# Mutations in a nanobody against a flavin reductase

The target was a flavin reductase from Micromonosporaceae, possibly one domain of it.

Target sequence: MTAHVPVRPSWACAACAEDWPCDVRRAELAAEPRTSVMVFLAGHFGEAVGDLPAVPVGELYRRFLGGSSTAPARDNAKPWRRR

Starting nanobody, numbered sequentially along the chain: EVQLQASGGGLVQAGGSLRLSCAASGRTSDIYVVAWFRQAPGKEREFVTAIRWDAGVASYTDSVKGRFTISRDNAKNTVYLEMNSLKPEDTAVYYCATRLRYLGGPLRNDEAYDYWGQGTQVTVSS

All structures and binding effects described here were predicted by computation, not measured.

## Trial 1: tyrosine 102 to arginine, proline 106 to lysine

Once these mutations were made, predicted binding increased relative to the starting design. In the binder's CDR3 loop, Arg102 kept the tyrosine's packing against target Val55 and added a salt bridge to target Glu59. Pro106 had only grazed target Glu18, whereas Lys106 packed against it and formed a salt bridge with target Asp23.

Pairing positive charges with these acids probably helped, although the pose also shifted and neither mutation was tested alone. This variant became the incumbent, the design to build on.

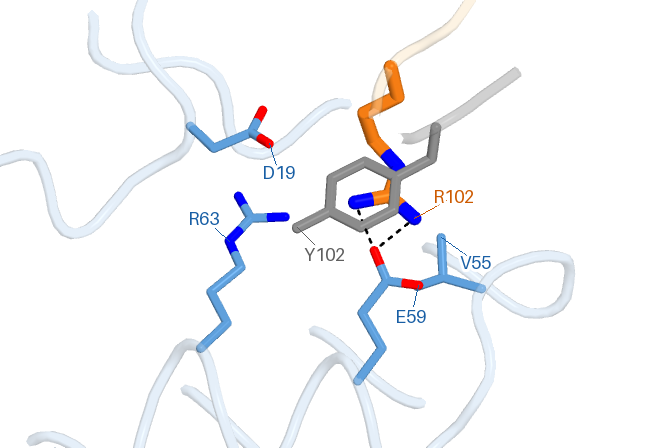
Tyrosine 102 to arginine, with the old side chain gray, the new one orange, and target Asp19, Val55, Glu59 and Arg63 blue. Only one of the repeated predictions is pictured each time, with dashes for its possible hydrogen bonds; the text counts only contacts that most of the models share.

## Trial 2: valine 34 to phenylalanine, arginine 102 to tyrosine, lysine 106 to proline

With these mutations present, the binder's modelled hold loosened. The two reversions removed the salt bridges to target Glu59 and Asp23, and a hydrogen bond from Tyr102 to target Arg63 apparently did not compensate. Binder position 34 had no consistent contact before or after.

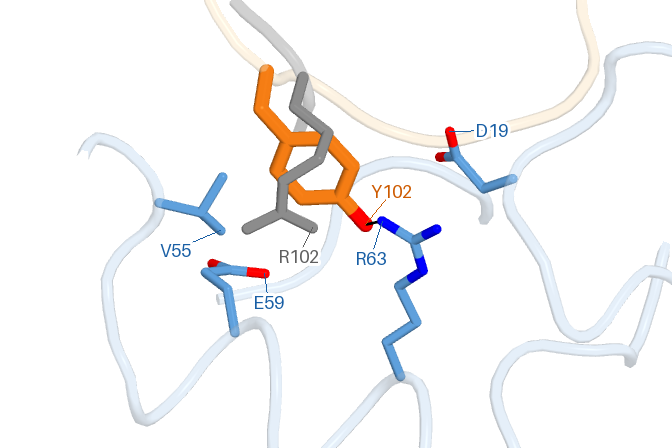
Arginine 102 to tyrosine, with target Val55, Glu59 and Arg63.

## Trial 3: valine 57 to tryptophan, leucine 103 to asparagine, lysine 106 to arginine

The main finding was that this combination greatly weakened the predicted interaction. No reliable pose emerged, so the new contacts were unknown. Binder Val57 had nestled against target Val7, Ala14 and Ala17, where tryptophan may have been too bulky.

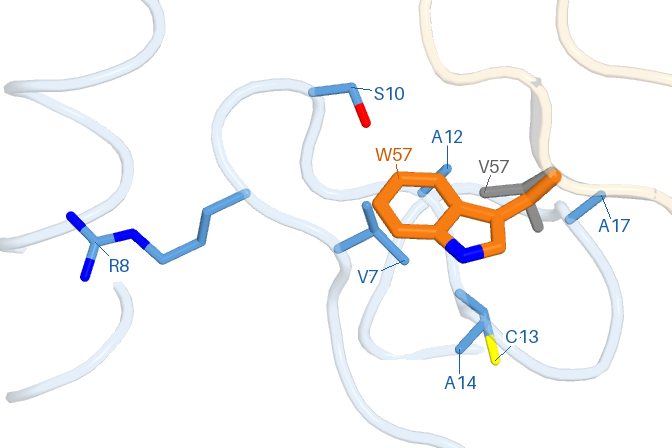
Valine 57 to tryptophan, with target Val7, Ala14 and Ala17.

## Trial 4: aspartate 30 to glutamate, leucine 103 to arginine, lysine 106 to alanine

Through these mutations, computed affinity fell sharply, and the binder could not be placed with confidence. Ala106 could not keep the salt bridge to target Asp23, one plausible cost. Binder Leu103 had rested against target Glu59, while binder Asp30 had lacked a regular partner.

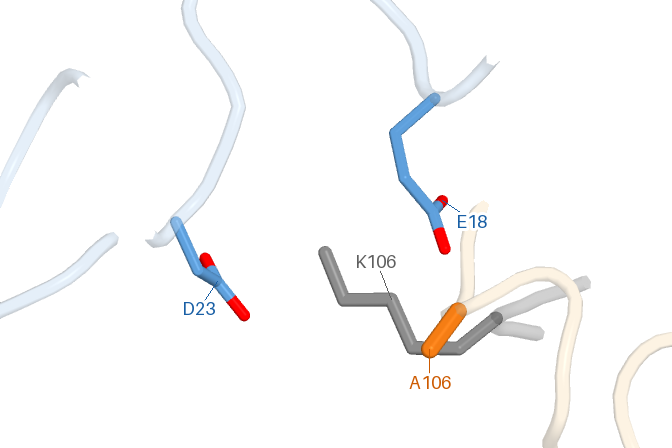
Lysine 106 to alanine, with target Glu18 and Asp23.

## Trial 5: arginine 102 to tyrosine, leucine 103 to asparagine, leucine 107 to tryptophan

Compared with the incumbent, this variant produced much looser predicted binding. Its pose was uncertain, but Tyr102 lacked the charge that had paired with target Glu59. Tryptophan may also have crowded the site where binder Leu107 had lain against target Ala17 and Glu18.

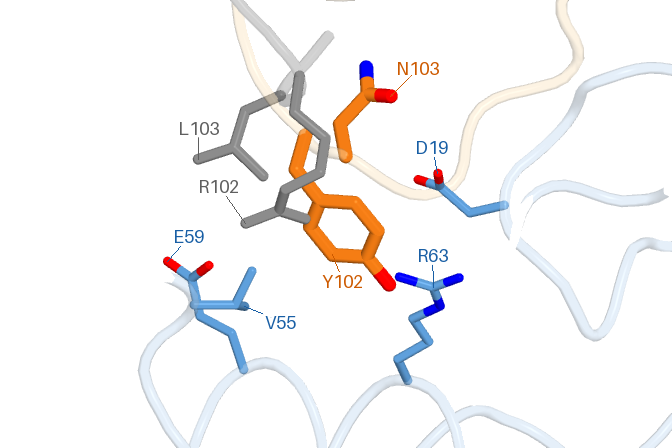
Arginine 102 to tyrosine and leucine 103 to asparagine, with target Val55 and Glu59.

## Trial 6: arginine 52 to serine, alanine 58 to isoleucine, lysine 106 to histidine

When these mutations were introduced, we saw far looser modelled binding, with no dependable pose. In CDR2, Arg52 had packed against target Ala12 and Ala17, hydrogen-bonded to the latter's backbone and formed a salt bridge with target Asp19. Short, neutral serine was unlikely to replace all that, and the mostly uncharged His106 probably suited target Asp23 less well than lysine.

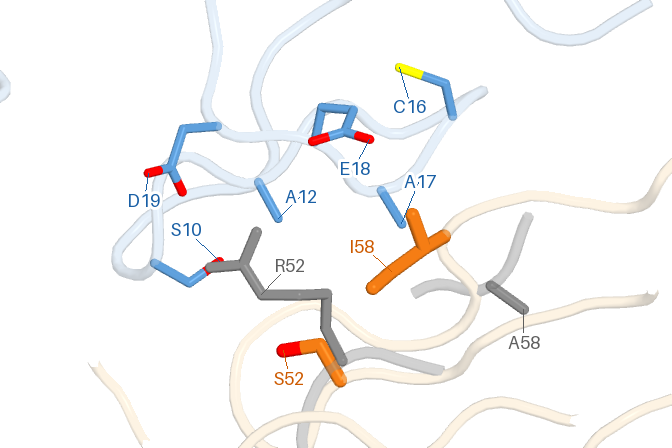
Arginine 52 to serine and alanine 58 to isoleucine, with target Ala12, Ala17 and Asp19.

## Trial 7: alanine 55 to proline, arginine 102 to lysine

Once both mutations were in place, binding was expected to decrease steeply. The pose was unresolved, and the old contacts explained little: binder Ala55 had only brushed target Ser10 and Ala12, and Lys102 preserved the positive charge. Proline may have distorted CDR2.

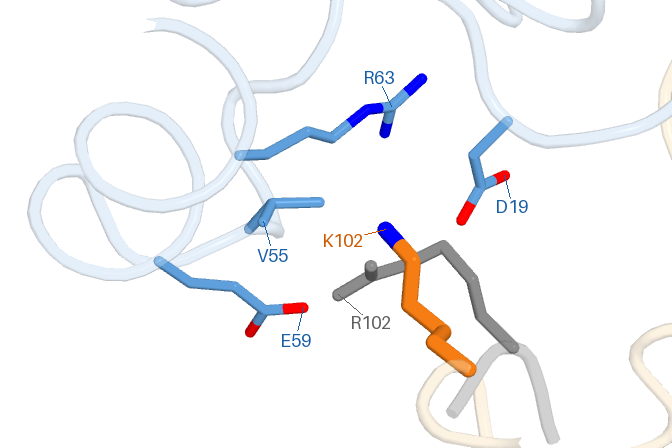
Arginine 102 to lysine, with target Val55 and Glu59.

## Trial 8: arginine 102 to serine, lysine 106 to leucine

With this pair present, the predicted hold loosened. Ser102 only skimmed target Asp19, and Leu106 scarcely met target Glu18 and Asp23. As in trial 2, both salt bridges disappeared, which supported a role for positive charge in this part of CDR3.

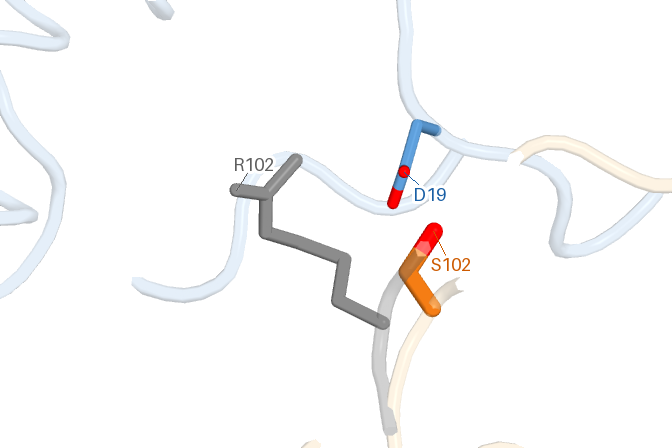
Arginine 102 to serine, with target Asp19.

## Trial 9: arginine 52 to lysine, arginine 102 to proline, lysine 106 to histidine

What stood out was that these mutations severely weakened the computed interaction, leaving no trustworthy pose. Lys52 kept its charge but lacked arginine's broad guanidinium group, which can engage an acid and a backbone carbonyl together. The other two mutations also stripped charge from CDR3, so the cause remained open.

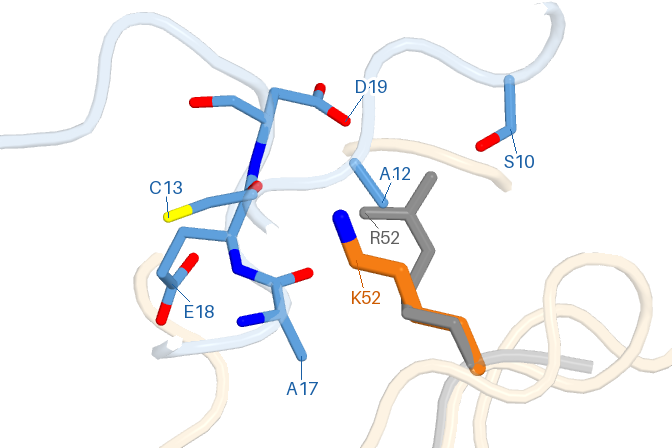
Arginine 52 to lysine, with target Ala12, Ala17 and Asp19.

## Trial 10: lysine 106 to arginine, arginine 108 to methionine

Through this pair of mutations, predicted affinity fell. Arg106 formed its salt bridge with target Glu18 and merely packed against target Asp23, while Met108 lost a faint contact with target Glu18. Binder Arg102 also stopped packing against target Val55. Conserving the charge at 106 had not conserved its partner.

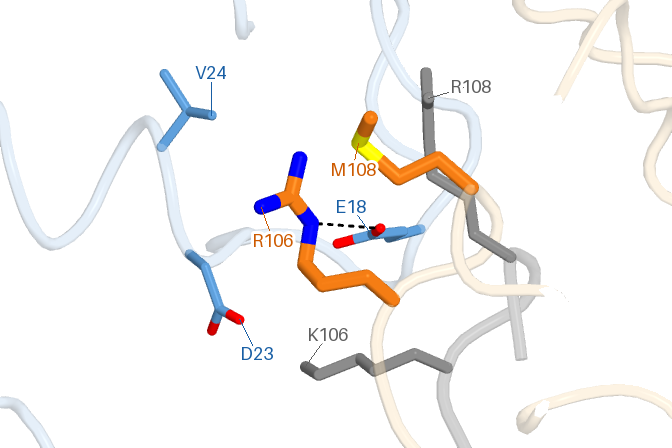
Lysine 106 to arginine and arginine 108 to methionine, with target Glu18, Asp23 and Val24.

## Trial 11: tyrosine 32 to tryptophan, alanine 55 to asparagine

Set against the incumbent, these mutations produced far looser predicted binding. In CDR1, Tyr32 had hydrogen-bonded to target Asp19, and the larger tryptophan may not have fitted there. Without a reliable pose, the contacts could not assign the loss to either mutation.

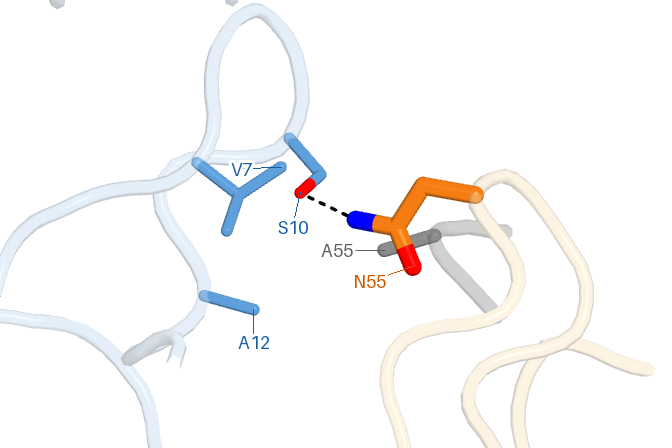
Alanine 55 to asparagine, with target Val7, Ser10 and Ala12.

## Trial 12: tyrosine 32 to aspartate, alanine 58 to asparagine, leucine 103 to phenylalanine

When these mutations were introduced, we saw much tighter predicted binding, and the variant became the incumbent. The pose shifted, and Phe103 lay against target Arg82, whereas leucine had met target Glu59. Aromatic rings generally pair well with arginine's flat, charged group. Binder Arg99 gained a salt bridge and Gly105 a backbone hydrogen bond, both to target Asp19, while Arg102 now packed against target Ala54.

These gains apparently outweighed placing Asp32 near the like charge of target Asp19 and losing the contacts of binder Ser59 with target Cys16. Binder Asn58 remained peripheral. No single mutation could be credited.

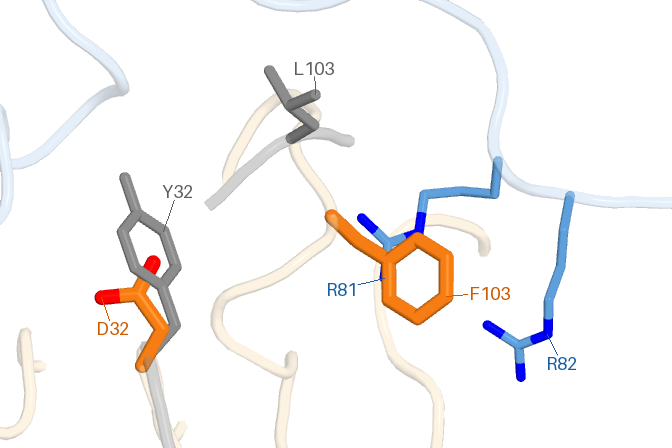
Leucine 103 to phenylalanine and tyrosine 32 to aspartate, with target Arg81 and Arg82.

## Trial 13: arginine 99 to aspartate, leucine 107 to asparagine

Once these mutations were made, expected binding decreased greatly relative to the new incumbent. Reversing the charge at 99 removed the salt bridge to target Asp19, and in the shifted pose binder Gly105 lost its bond to that residue too. Asn107 kept the contacts with target Glu18 but traded packing against target Ala17 for a hydrogen bond to its backbone.

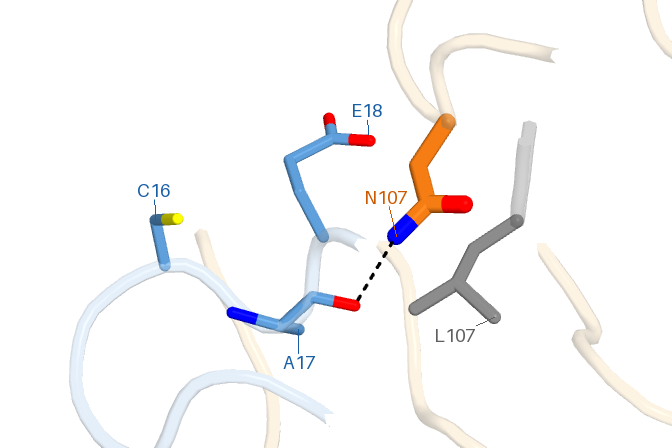
Leucine 107 to asparagine, with target Cys16, Ala17 and Glu18.

## Trial 14: arginine 52 to alanine, serine 59 to proline

With both mutations present, the modelled hold loosened drastically, and no credible pose remained. Alanine could not reproduce the bonds from Arg52 to target Ala17 and Asp19. Binder Ser59 had made little contact, though proline could have disturbed the backbone.

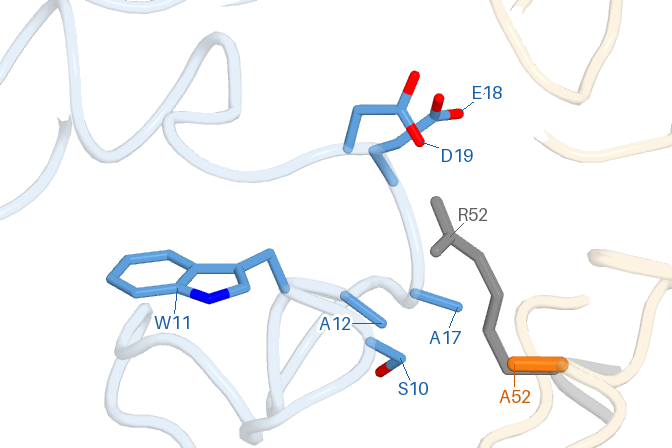
Arginine 52 to alanine, with target Ala12, Ala17 and Asp19.

## Trial 15: phenylalanine 103 to histidine, glycine 105 to glutamate, lysine 106 to tyrosine

The point to note was that this set greatly weakened the predicted interaction. In an altered pose, His103 met target Val55 instead of Arg82, and Glu105 lost the backbone bond to target Asp19. Tyr106 packed against target Glu18 and Asp23 but offered the latter a hydrogen bond in place of a salt bridge. A more negative CDR3 probably suited this acidic patch poorly.

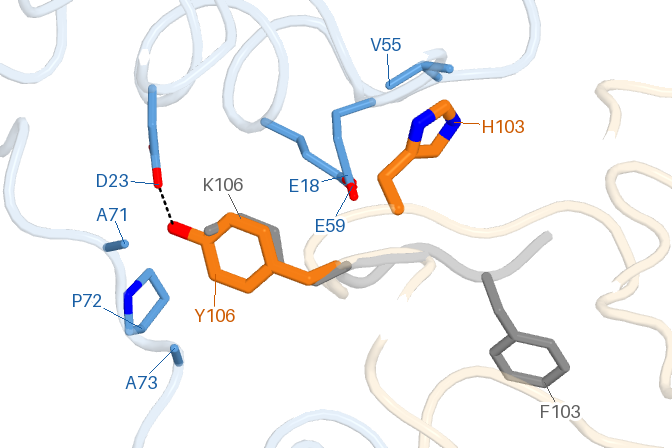
Lysine 106 to tyrosine and phenylalanine 103 to histidine, with target Glu18, Asp23 and Val55.

## Trial 16: arginine 52 to glutamine, arginine 101 to phenylalanine

Through these mutations, computed affinity fell steeply, and the pose became uncertain. Binder Arg101 had only grazed target Val55, so the likelier cause was neutral Gln52, which could not form a salt bridge with target Asp19.

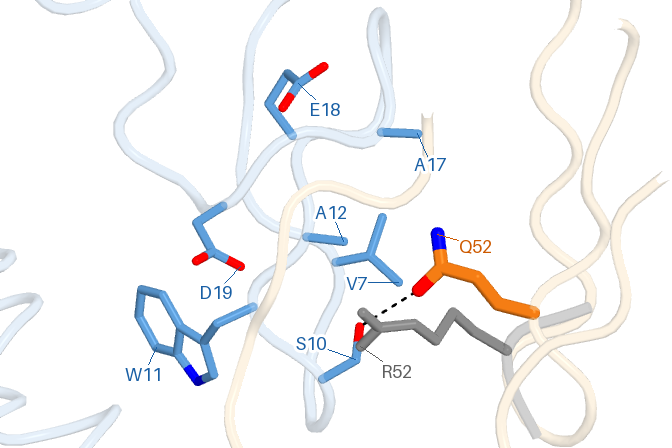
Arginine 52 to glutamine, with target Ala12, Ala17 and Asp19.

## Trial 17: glycine 105 to proline, leucine 107 to phenylalanine

Compared with the incumbent, this pair produced looser predicted binding. Phe107 preserved leucine's contacts, but Pro105, which has no backbone amide hydrogen, lost the bond to target Asp19. As the pose moved, binder Arg52 also stopped packing against target Ala17. New packing by binder Phe103 against target Asp19 and Arg63 apparently fell short of compensating.

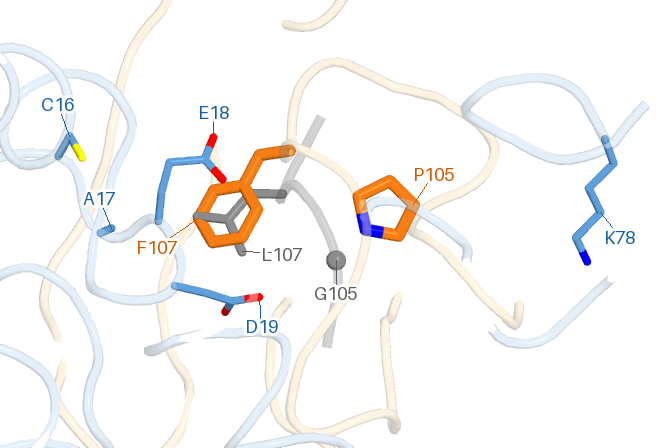
Leucine 107 to phenylalanine and glycine 105 to proline, with target Ala17, Glu18 and Asp19.

## The resulting design

The best design came from trial 12 and carried Asp32, Asn58 and Phe103, along with Arg102 and Lys106 from trial 1. It was predicted to bind far better than the start, with moderate confidence in its interface.

Final sequence: EVQLQASGGGLVQAGGSLRLSCAASGRTSDIDVVAWFRQAPGKEREFVTAIRWDAGVNSYTDSVKGRFTISRDNAKNTVYLEMNSLKPEDTAVYYCATRLRRFGGKLRNDEAYDYWGQGTQVTVSS

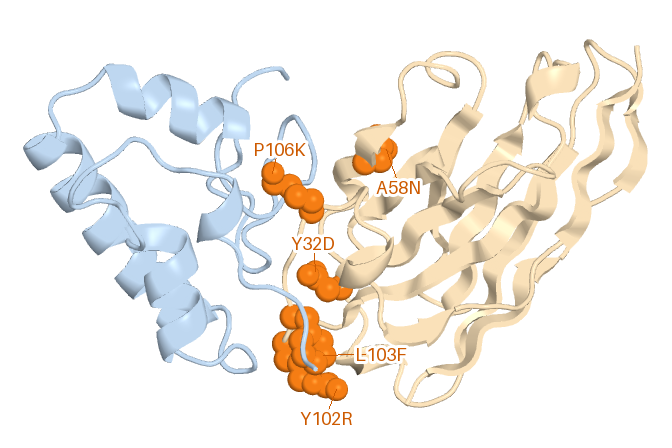
The whole complex, with the target pale blue, the binder pale orange and side chains that differ from the start as orange spheres.

## What the predictions favored

The predictions favored positive side chains facing the target's acids: binder Arg52 and Arg99 at target Asp19, and binder Lys106 at target Asp23. The target's basic end took different partners, with binder Phe103 against target Arg82, binder Ala112 against target Arg81, and binder Asp114 forming salt bridges with both.

Modest hydrophobic side chains at binder positions 55, 57 and 107 covered target Val7, Ala14, Ala17 and Glu18. Binder Gly105 and Leu107 supplied backbone hydrogen bonds, and binder Arg102 packed against target Ala54.

Because mutations came in groups, the cautions remained inferences. The predictions argued against replacing binder Arg52 or Lys106, even with the same charge, placing acids at 99 or 105, putting proline at 105, and forcing tryptophan into 32, 57 or 107.